Client: The target is a heavy-metal-associated domain-containing protein from Blautia sp.: NKTLVKVTVNVEGMMCGHCEAHVNKAIQAAFGAEDVVSSHENGTTVFSVPEKVDEAKVEEVIKEAGYEFKGITQE

My starting antibody Fv, numbered sequentially along each chain, is: VH: QVQLQQPGAELVKPGASVKLSCKASGYTFTKDVAHWVKQRPGRGLEWIGRINTAKGKTAYNEKFKSKATLTVDKPSSTAYMALSSLTSADSAVYYCARALHDEYYVLHYWGQGTTLTVSS VL: QAVVTQESALTTSPGETVTLTCRSSTGAIKDFNPVNWVQEKPDHLFTGLIGGMFERIPGVPARFSGSLIGDKAALTITGGQTEDEAIYFCALMRNGLLVFGGGTKLTVL

Predicted complex (target, then binder):
């Protein structure tokens, strides 16, 4: 079973690779994910976890890191 | 040398509107962010909002959403803040601050401020 | 809504090192939080010092440095000079919005 859940977060306010690294660190710290990829050009942060995450917690993590949460999809 | 030019003073009557300007020189404004900040004596600094000069996208402090409108004129490298329905509470020094592309949330350069006086 | 707290006043002497702090009411400040430091000198002269927590803005004297100390952002002036007498503000970004601290008045005697 491919038990990993792909989480895609829509994030605004990332303007450069520096911002991407900061969001990656925030997500890694909160959820333990090691494969976090943020793209300021796409406005997304993508990571994989063994089971679905609490979407309200993701929203708070993004906001506390300084950026705007604009949506989330978990597959 | 980067310079942000703001008018030194504006005197307006209650109920009127004013459009404050912030003209940049010393580099091209195609990829920066203009921030606006209010300072009243004893009240510290209040962030009003920002505008992305390339795309015109804005973000506002909720307190100022009905008061301030941010725009930009790219050919003249000038950012504007319009303040409406002025009252004495709007009397303050208003600063623009500019951030370069790579660190849009950073307040790199500051204008010297416009002192706005709202008086009958 | 976040409240950003700074010391109201600090006193130092020329040649001494002083550290100003910046705390957020919503939680601990982390090394990945974007924190600005700005200096206000008399007659409303504002100068950016530090952006993104650690990065000195080009042209800012090397005696100014930004850091994280515990759960607070910090601005350290190493070997302070009389011209460093000023008010220092931090600004924290949360949810795409900037929040200024109340400012620290630094006196150099």
């Amino acid at each position: 079973n491919k038990t990993l859940v792909k989480v895609t977060v829509n994030v605004e306010g990332m303007m450069c690779g520096h911002c991407e690294a900061h969001v990656n660190k925030a997500i890694q710290a909160a959820f333990g994910a090691e494969d976090v990829v943020s793209s300021h050009e796409n406005g997304t942060t993508v990571f994989s976890v063994p089971e679905k995450v609490d979407e309200a917690k993701v929203e708070e993590v993004i906001k506390e890191a300084g950026y705007e949460f604009k949506g989330i999809t978990q597959e | 040398q980067v310079q942000l030019q703001q008018p030194g003073a504006e005197l307006v009557k209650p109920g009127a509107s004013v459009k404050l300007s912030c003209k940049a020189s010393g580099y091209t404004f195609t990829k920066d962010v203009a921030h606006w900040v209010k300072q009243r004596p004893g009240r510290g600094l209040e962030w009003i909002g920002r505008i992305n000069t390339a795309k015109g996208k804005t973000a506002y402090n909720e307190k100022f959403k009905s008061k301030a409108t941010l725009t930009v004129d790219k050919p003249s490298s000038t950012a504007y803040m319009a303040l409406s329905s002025l009252t004495s509470a709007d009397s303050a020094v208003y600063y623009c601050a500019r951030a370069l592309h790579d660190e849009y949330y950073v307040l790199h350069y500051w204008g010297q401020g416009t002192t706005l006086t709202v008086s009958s | 809504q976040a409240v950003v707290t700074q010391e109201s006043a600090l006193t130092t002497s020329p040649g001494e090192t002083v550290t100003l702090t910046c705390r957020s009411s919503t939680g601990a400040i982390k090394d990945f939080n974007p924190v600005n430091w700005v200096q206000e000198k008399p007659d409303h002269l504002f100068t950016g010092l530090i952006g993104g927590m650690f990065e000195r803005i080009p042209g800012v004297p090397a005696r100014f440095s930004g850091s994280l100390i515990g759960d607070k952002a910090a601005l350290t002036i190493t070997g302070g000079q009389t011209e460093d007498e000023a008010i220092y503000f931090c600004a924290l970004m949360r949810n795409g919005l900037l929040v200024f601290g109340g400012g620290t008045k630094l006196t150099v005697l």

Where do they meet?

Consultant: Every structure and outcome here comes from prediction rather than measurement. The light-chain loops cover target helix residues Lys25, Ala26, Lys63 and Glu64, plus loop residues Gly66 and Tyr67. Heavy-chain Tyr104 rests on target Met15, and heavy-chain Lys57 forms a salt bridge with target Glu12.

Client: Is light-chain R94Y likely to hurt the interaction?

Consultant: No, it is predicted to help, and becomes the reference. In CDR-L3, arginine lies against target Glu64 and forms a salt bridge with it. Tyrosine gives up the bridge but spans target Lys63 and Glu64, suggesting that broader packing can repay a lost charge pair.

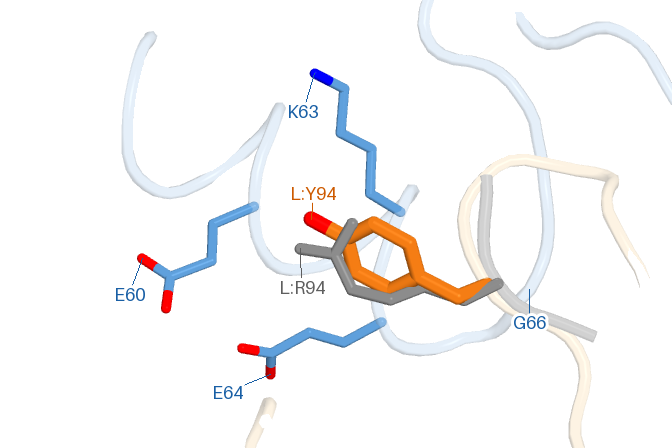
Light-chain R94Y is shown with the old side chain gray, the new one orange, and target residues, including Lys63 and Glu64, blue. These views use one predicted model apiece and draw its polar contacts as dashes; a bond that most other predictions lack is treated as absent in the text.

Client: Is light-chain T26A/N95S likely to strengthen binding?

Consultant: No, predicted binding weakens, so the reference stays. Position 26 in CDR-L1 only grazes target Glu64 with either residue, and serine at 95 keeps asparagine's packing and backbone hydrogen bond with target Lys63. The contacts neither explain the loss nor single out a replacement.

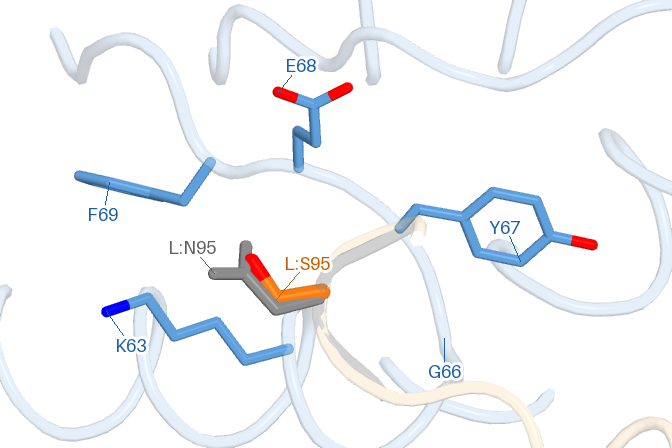
Light-chain N95S is shown near target Lys63, Gly66 and Tyr67.

Client: How does binding shift, if at all, with light-chain N95D?

Consultant: It hardly shifts in the prediction, and asparagine stays. Aspartate has a similar shape and makes the same contacts with target Lys63. The hydrogen bond joins backbones, which may be why the side-chain amide is dispensable.

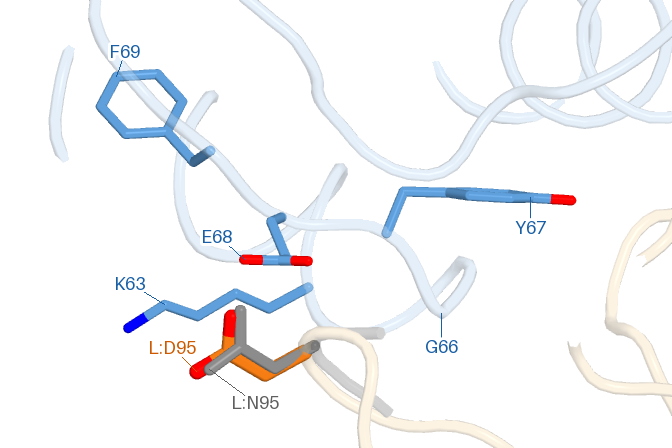
Light-chain N95D appears beside target Lys63, Gly66 and Glu68.

Client: Should I expect light-chain F32N to leave binding intact, or change it?

Consultant: Expect a change for the worse, so phenylalanine stays. Its ring, in CDR-L1, covers target His22, Lys25, Ala26 and Ala29, whereas asparagine offers only a backbone hydrogen bond to His22. Elsewhere, light-chain Lys30 and Pro34 gain contacts, while heavy-chain Tyr104 loses target Gly13. The lost hydrophobic cover on the helix is a plausible cause.

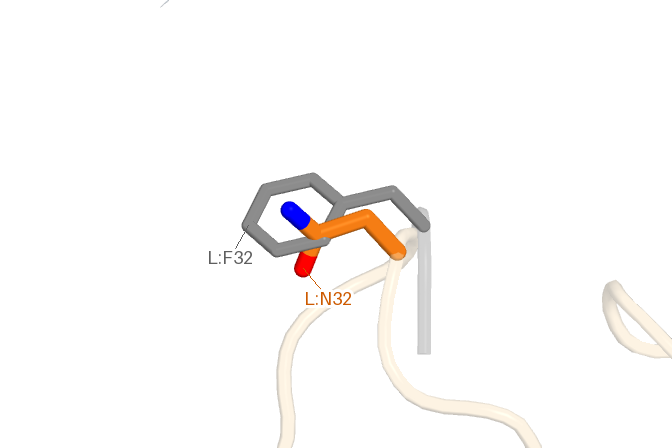
Light-chain F32N is shown with the old binder laid onto the new pose.

Client: Is heavy-chain Y105N predicted to improve on the reference?

Consultant: No, it is roughly equal and is not kept. This CDR-H3 tyrosine touches target His22, while asparagine finds no steady contact, so that touch seems to contribute little in this reference.

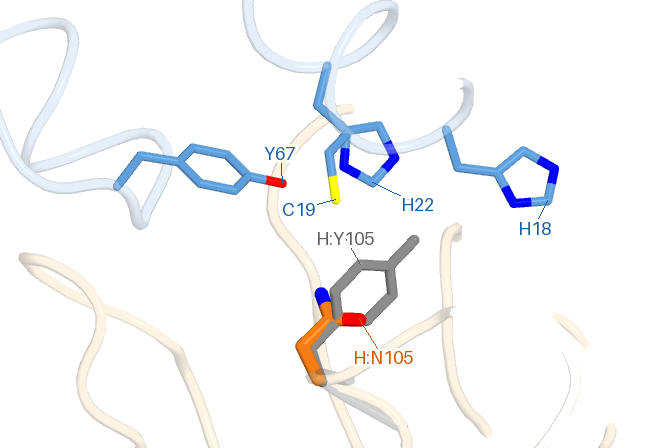
Heavy-chain Y105N appears with target His18, Cys19, His22 and Tyr67.

Client: Does the light-chain N95Y candidate lose affinity?

Consultant: Yes, predicted affinity falls sharply, and the reference stands. Asparagine sits backbone to backbone with target Lys63, but the tyrosine candidate cannot be placed reliably. A bulky ring may not fit such a close approach, though there are no dependable contacts to confirm it.

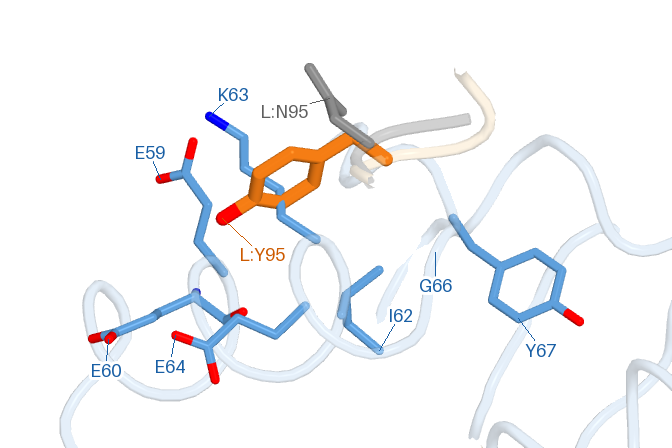
Light-chain N95Y is laid onto the earlier design's pose near target Ile62, Lys63 and Glu64.

Client: Is heavy-chain V33K/light-chain G96Q likely to hurt the interaction?

Consultant: Yes, it is predicted to hurt, and neither replacement is kept. Lysine in CDR-H1 touches target Met15 as valine does. Glutamine in CDR-L3 retains glycine's backbone bond to target Gly66, adds packing against Gly13, Tyr67 and Glu68, and hydrogen-bonds to Glu68. Meanwhile, heavy-chain Tyr104 leaves target Gly13 and Met15 for His18. That rearrangement, or a charge beside methionine, may outweigh the new contacts, but the replacements' effects cannot be separated.

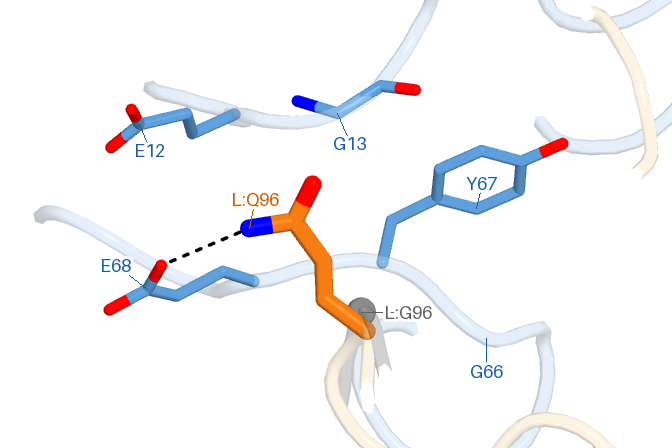
Light-chain G96Q is shown with target Gly13, Gly66, Tyr67 and Glu68.

Client: Is light-chain Y94D likely to strengthen binding?

Consultant: No, computed binding is far weaker, so tyrosine stays. Its ring lies along target Lys63 and Glu64, whereas aspartate yields no trustworthy arrangement. Lost packing combined with repulsion from Glu64 is a reasonable inference.

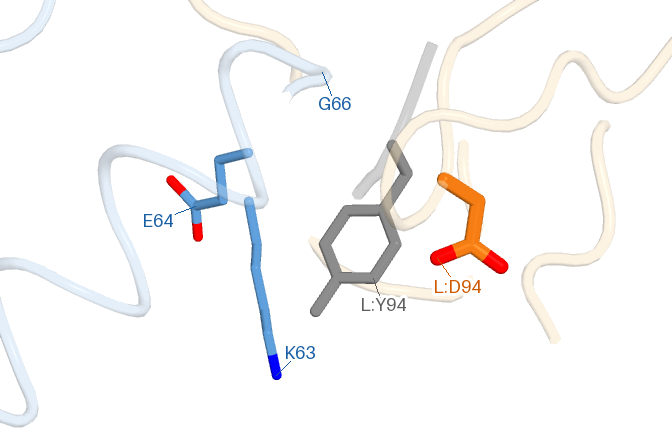
Light-chain Y94D appears beside target Lys63, Glu64 and Gly66.

Client: How does binding shift, if at all, with heavy-chain V33L/light-chain Y94K?

Consultant: Predicted binding stays about level, and the reference is unchanged. Leucine preserves valine's contact with target Met15. Lysine loses tyrosine's contact with target Lys63 but forms a salt bridge with Glu64, which also gains a hydrogen bond from light-chain Thr26. A positive charge thus seems acceptable at 94, at least alongside this leucine.

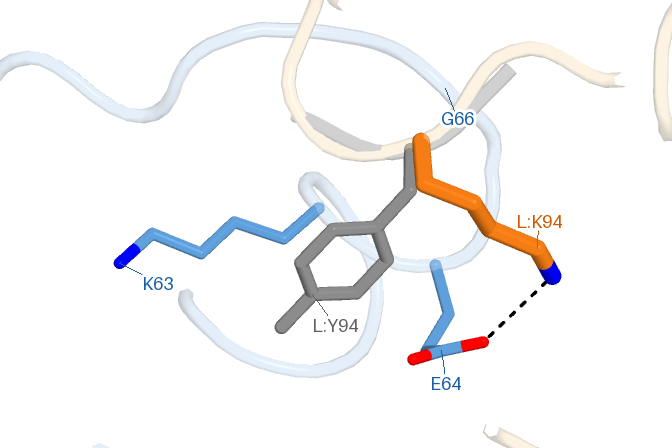
Light-chain Y94K is shown with target Lys63, Glu64 and Gly66.

Client: Should I expect light-chain F32M to leave binding intact, or change it?

Consultant: Expect it to stay about intact, with phenylalanine retained. Methionine loses the packing against target His22 and Ala29, but still covers Lys25 and Ala26 and adds a backbone bond to His22. Light-chain Lys30 and Asn33 gain contacts with target Glu64, and heavy-chain Tyr104 switches its hydrogen bond from target Gly13 to Gly66. The contrast with F32N suggests that hydrophobic bulk matters more than a ring.

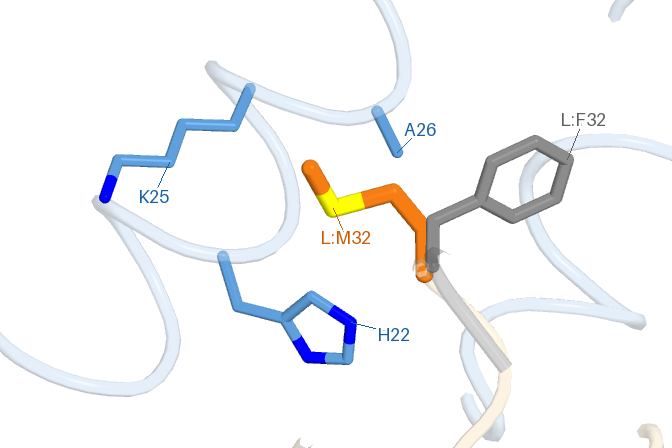
Light-chain F32M appears near target His22, Lys25 and Ala26, with the old binder laid onto the new pose.

Client: Is light-chain F32L/P34D predicted to improve on the reference?

Consultant: No, it is a step backward and is dropped. Leucine trades phenylalanine's wider reach for the same contacts methionine makes. At 34, also in CDR-L1, proline only brushes target His22, Ala65 and Tyr67, while aspartate hydrogen-bonds to His22. Partly burying a charge may cost more than that bond returns, although neither replacement is tested alone.

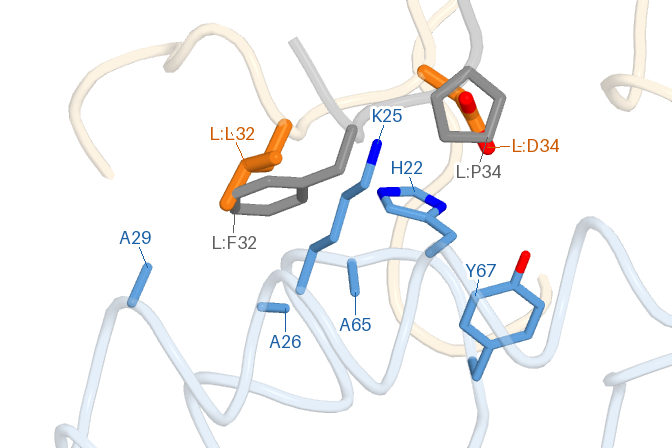
Light-chain F32L/P34D is shown with target His22, Lys25, Ala26, Ala65 and Tyr67.

Client: Does the heavy-chain Y104P candidate lose affinity?

Consultant: No, it gains greatly in predicted affinity and becomes the reference. The CDR-H3 tyrosine contacts target Gly13, Met15, Cys19 and Tyr67, hydrogen-bonding to the Gly13 backbone. Proline nestles against target Met15, Cys16 and Cys19, and heavy-chain Tyr105 takes over the Gly13 bond. Heavy-chain Arg50 now reaches target Met15, and heavy-chain Asp102 makes a backbone bond to target His18. The compact, rigid proline probably favors a loop shape that lets its neighbors engage.

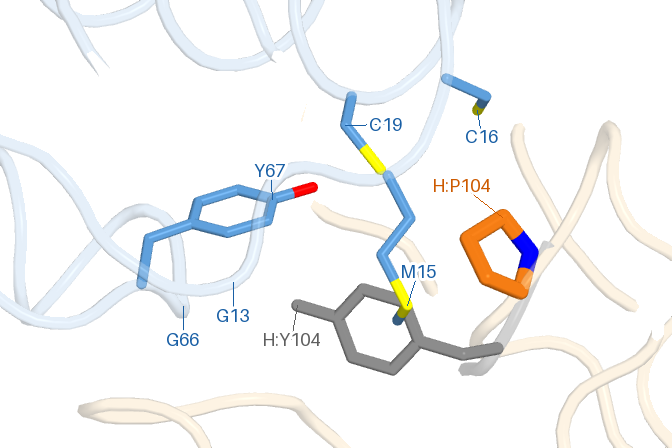
Heavy-chain Y104P appears with target Gly13, Met15, Cys16 and Cys19.

Client: Is light-chain F32Y likely to hurt the interaction?

Consultant: No, the modelled interaction is about the same, and phenylalanine stays. Both rings cover target Lys25, Ala26 and Ala29, so the added hydroxyl appears to matter little.

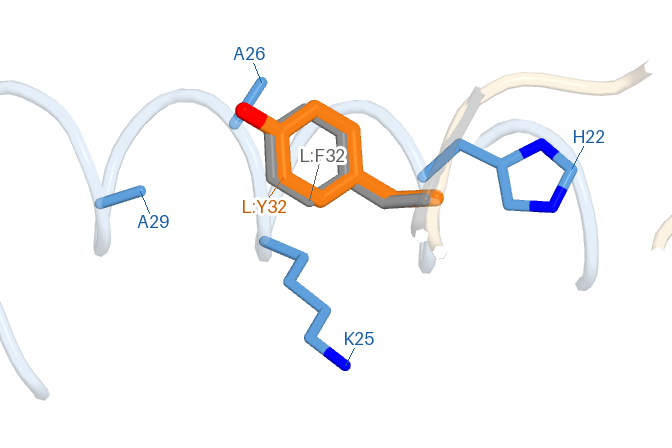
Light-chain F32Y is shown beside target His22, Lys25, Ala26 and Ala29.

Client: Is light-chain G96P likely to strengthen binding?

Consultant: No, it is predicted to weaken it severely, so glycine stays. Glycine makes a backbone hydrogen bond with target Gly66, while the proline candidate has no reliable placement. Proline lacks a backbone NH and restricts backbone angles, either of which could break that pairing.

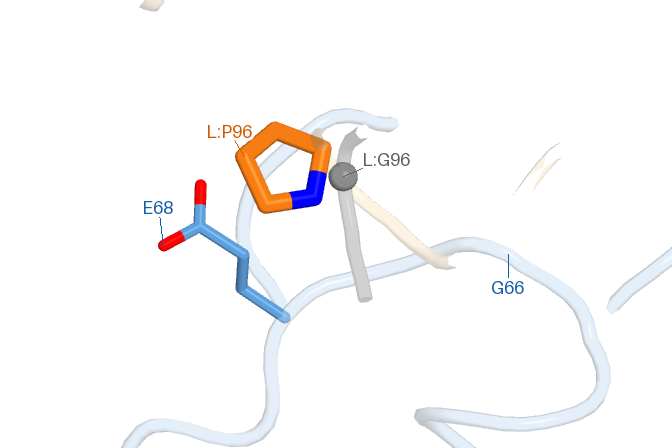
Light-chain G96P is laid onto the earlier design's pose beside target Gly66 and Glu68.

Client: How does binding shift, if at all, with light-chain P34I/M93L?

Consultant: Predicted binding shifts upward, making this the reference. Isoleucine touches target His22, as proline does in the preceding reference, and leucine in CDR-L3 keeps methionine's contacts with target Gly66 and Tyr67. Light-chain Asp31 gains a salt bridge with target Lys25. Light-chain Phe32 gains a backbone bond to target His22 but leaves Ala29, and light-chain Met53 loses its contact with His22. The branched side chains may seat the loops better, but the credit belongs to the pair.

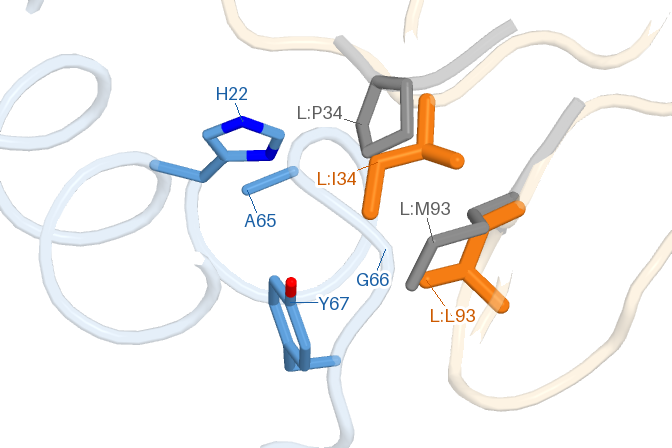
Light-chain P34I/M93L appears with target His22, Ala65, Gly66 and Tyr67.

Client: Should I expect heavy-chain E103T to leave binding intact, or change it?

Consultant: Expect it to remain essentially intact, so the reference holds. This CDR-H3 glutamate leans on target His18, while threonine has no lasting contact, suggesting that this packing is dispensable.

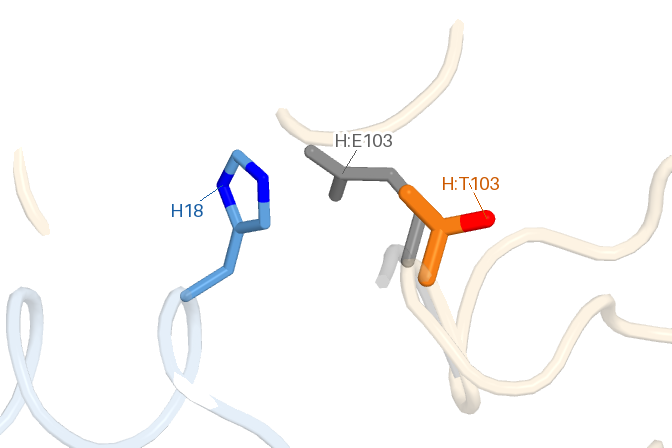
Heavy-chain E103T is shown near target His18.

Client: Which design comes out best overall?

Consultant: The one combining heavy-chain Y104P with light-chain P34I/M93L/R94Y. It is predicted to bind far better than the start, with a confidently modelled interface. Its sequence is: VH: QVQLQQPGAELVKPGASVKLSCKASGYTFTKDVAHWVKQRPGRGLEWIGRINTAKGKTAYNEKFKSKATLTVDKPSSTAYMALSSLTSADSAVYYCARALHDEPYVLHYWGQGTTLTVSS VL: QAVVTQESALTTSPGETVTLTCRSSTGAIKDFNIVNWVQEKPDHLFTGLIGGMFERIPGVPARFSGSLIGDKAALTITGGQTEDEAIYFCALLYNGLLVFGGGTKLTVL

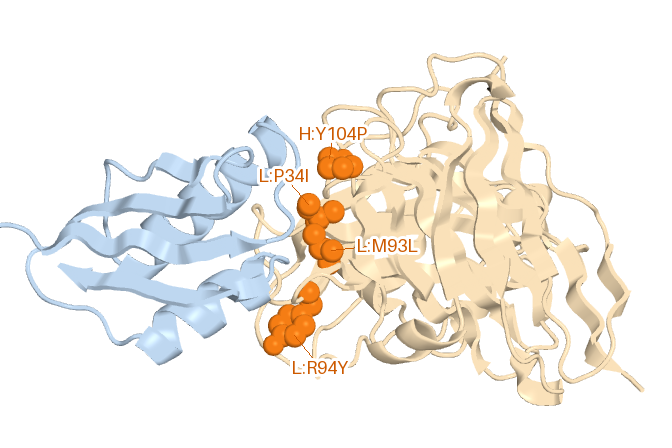
The whole final complex shows the target pale blue, the binder pale orange, and side chains that differ from the start as orange spheres.

Client: What does this target want from a binder?

Consultant: Around target Met15, Cys16 and Cys19, the predictions favor compact heavy-chain Pro104, with neighboring Tyr105 bonding to target Gly13. On the target's His22 helix, they favor a sizeable hydrophobic side chain at light-chain 32, whether phenylalanine, tyrosine or methionine. They also favor light-chain Ile34 and Leu93 together, against target His22 and Tyr67 respectively.

Along target Lys63 to Gly66, they favor tyrosine at light-chain 94, with lysine a possible alternative, followed by backbone pairing through asparagine or aspartate at 95 and glycine at 96.

They argue against light-chain Asn32 and, most strongly, light-chain Asp94, Tyr95 and Pro96. Charges at heavy-chain 33 and light-chain 34 are suspect too, though that evidence comes only from paired replacements.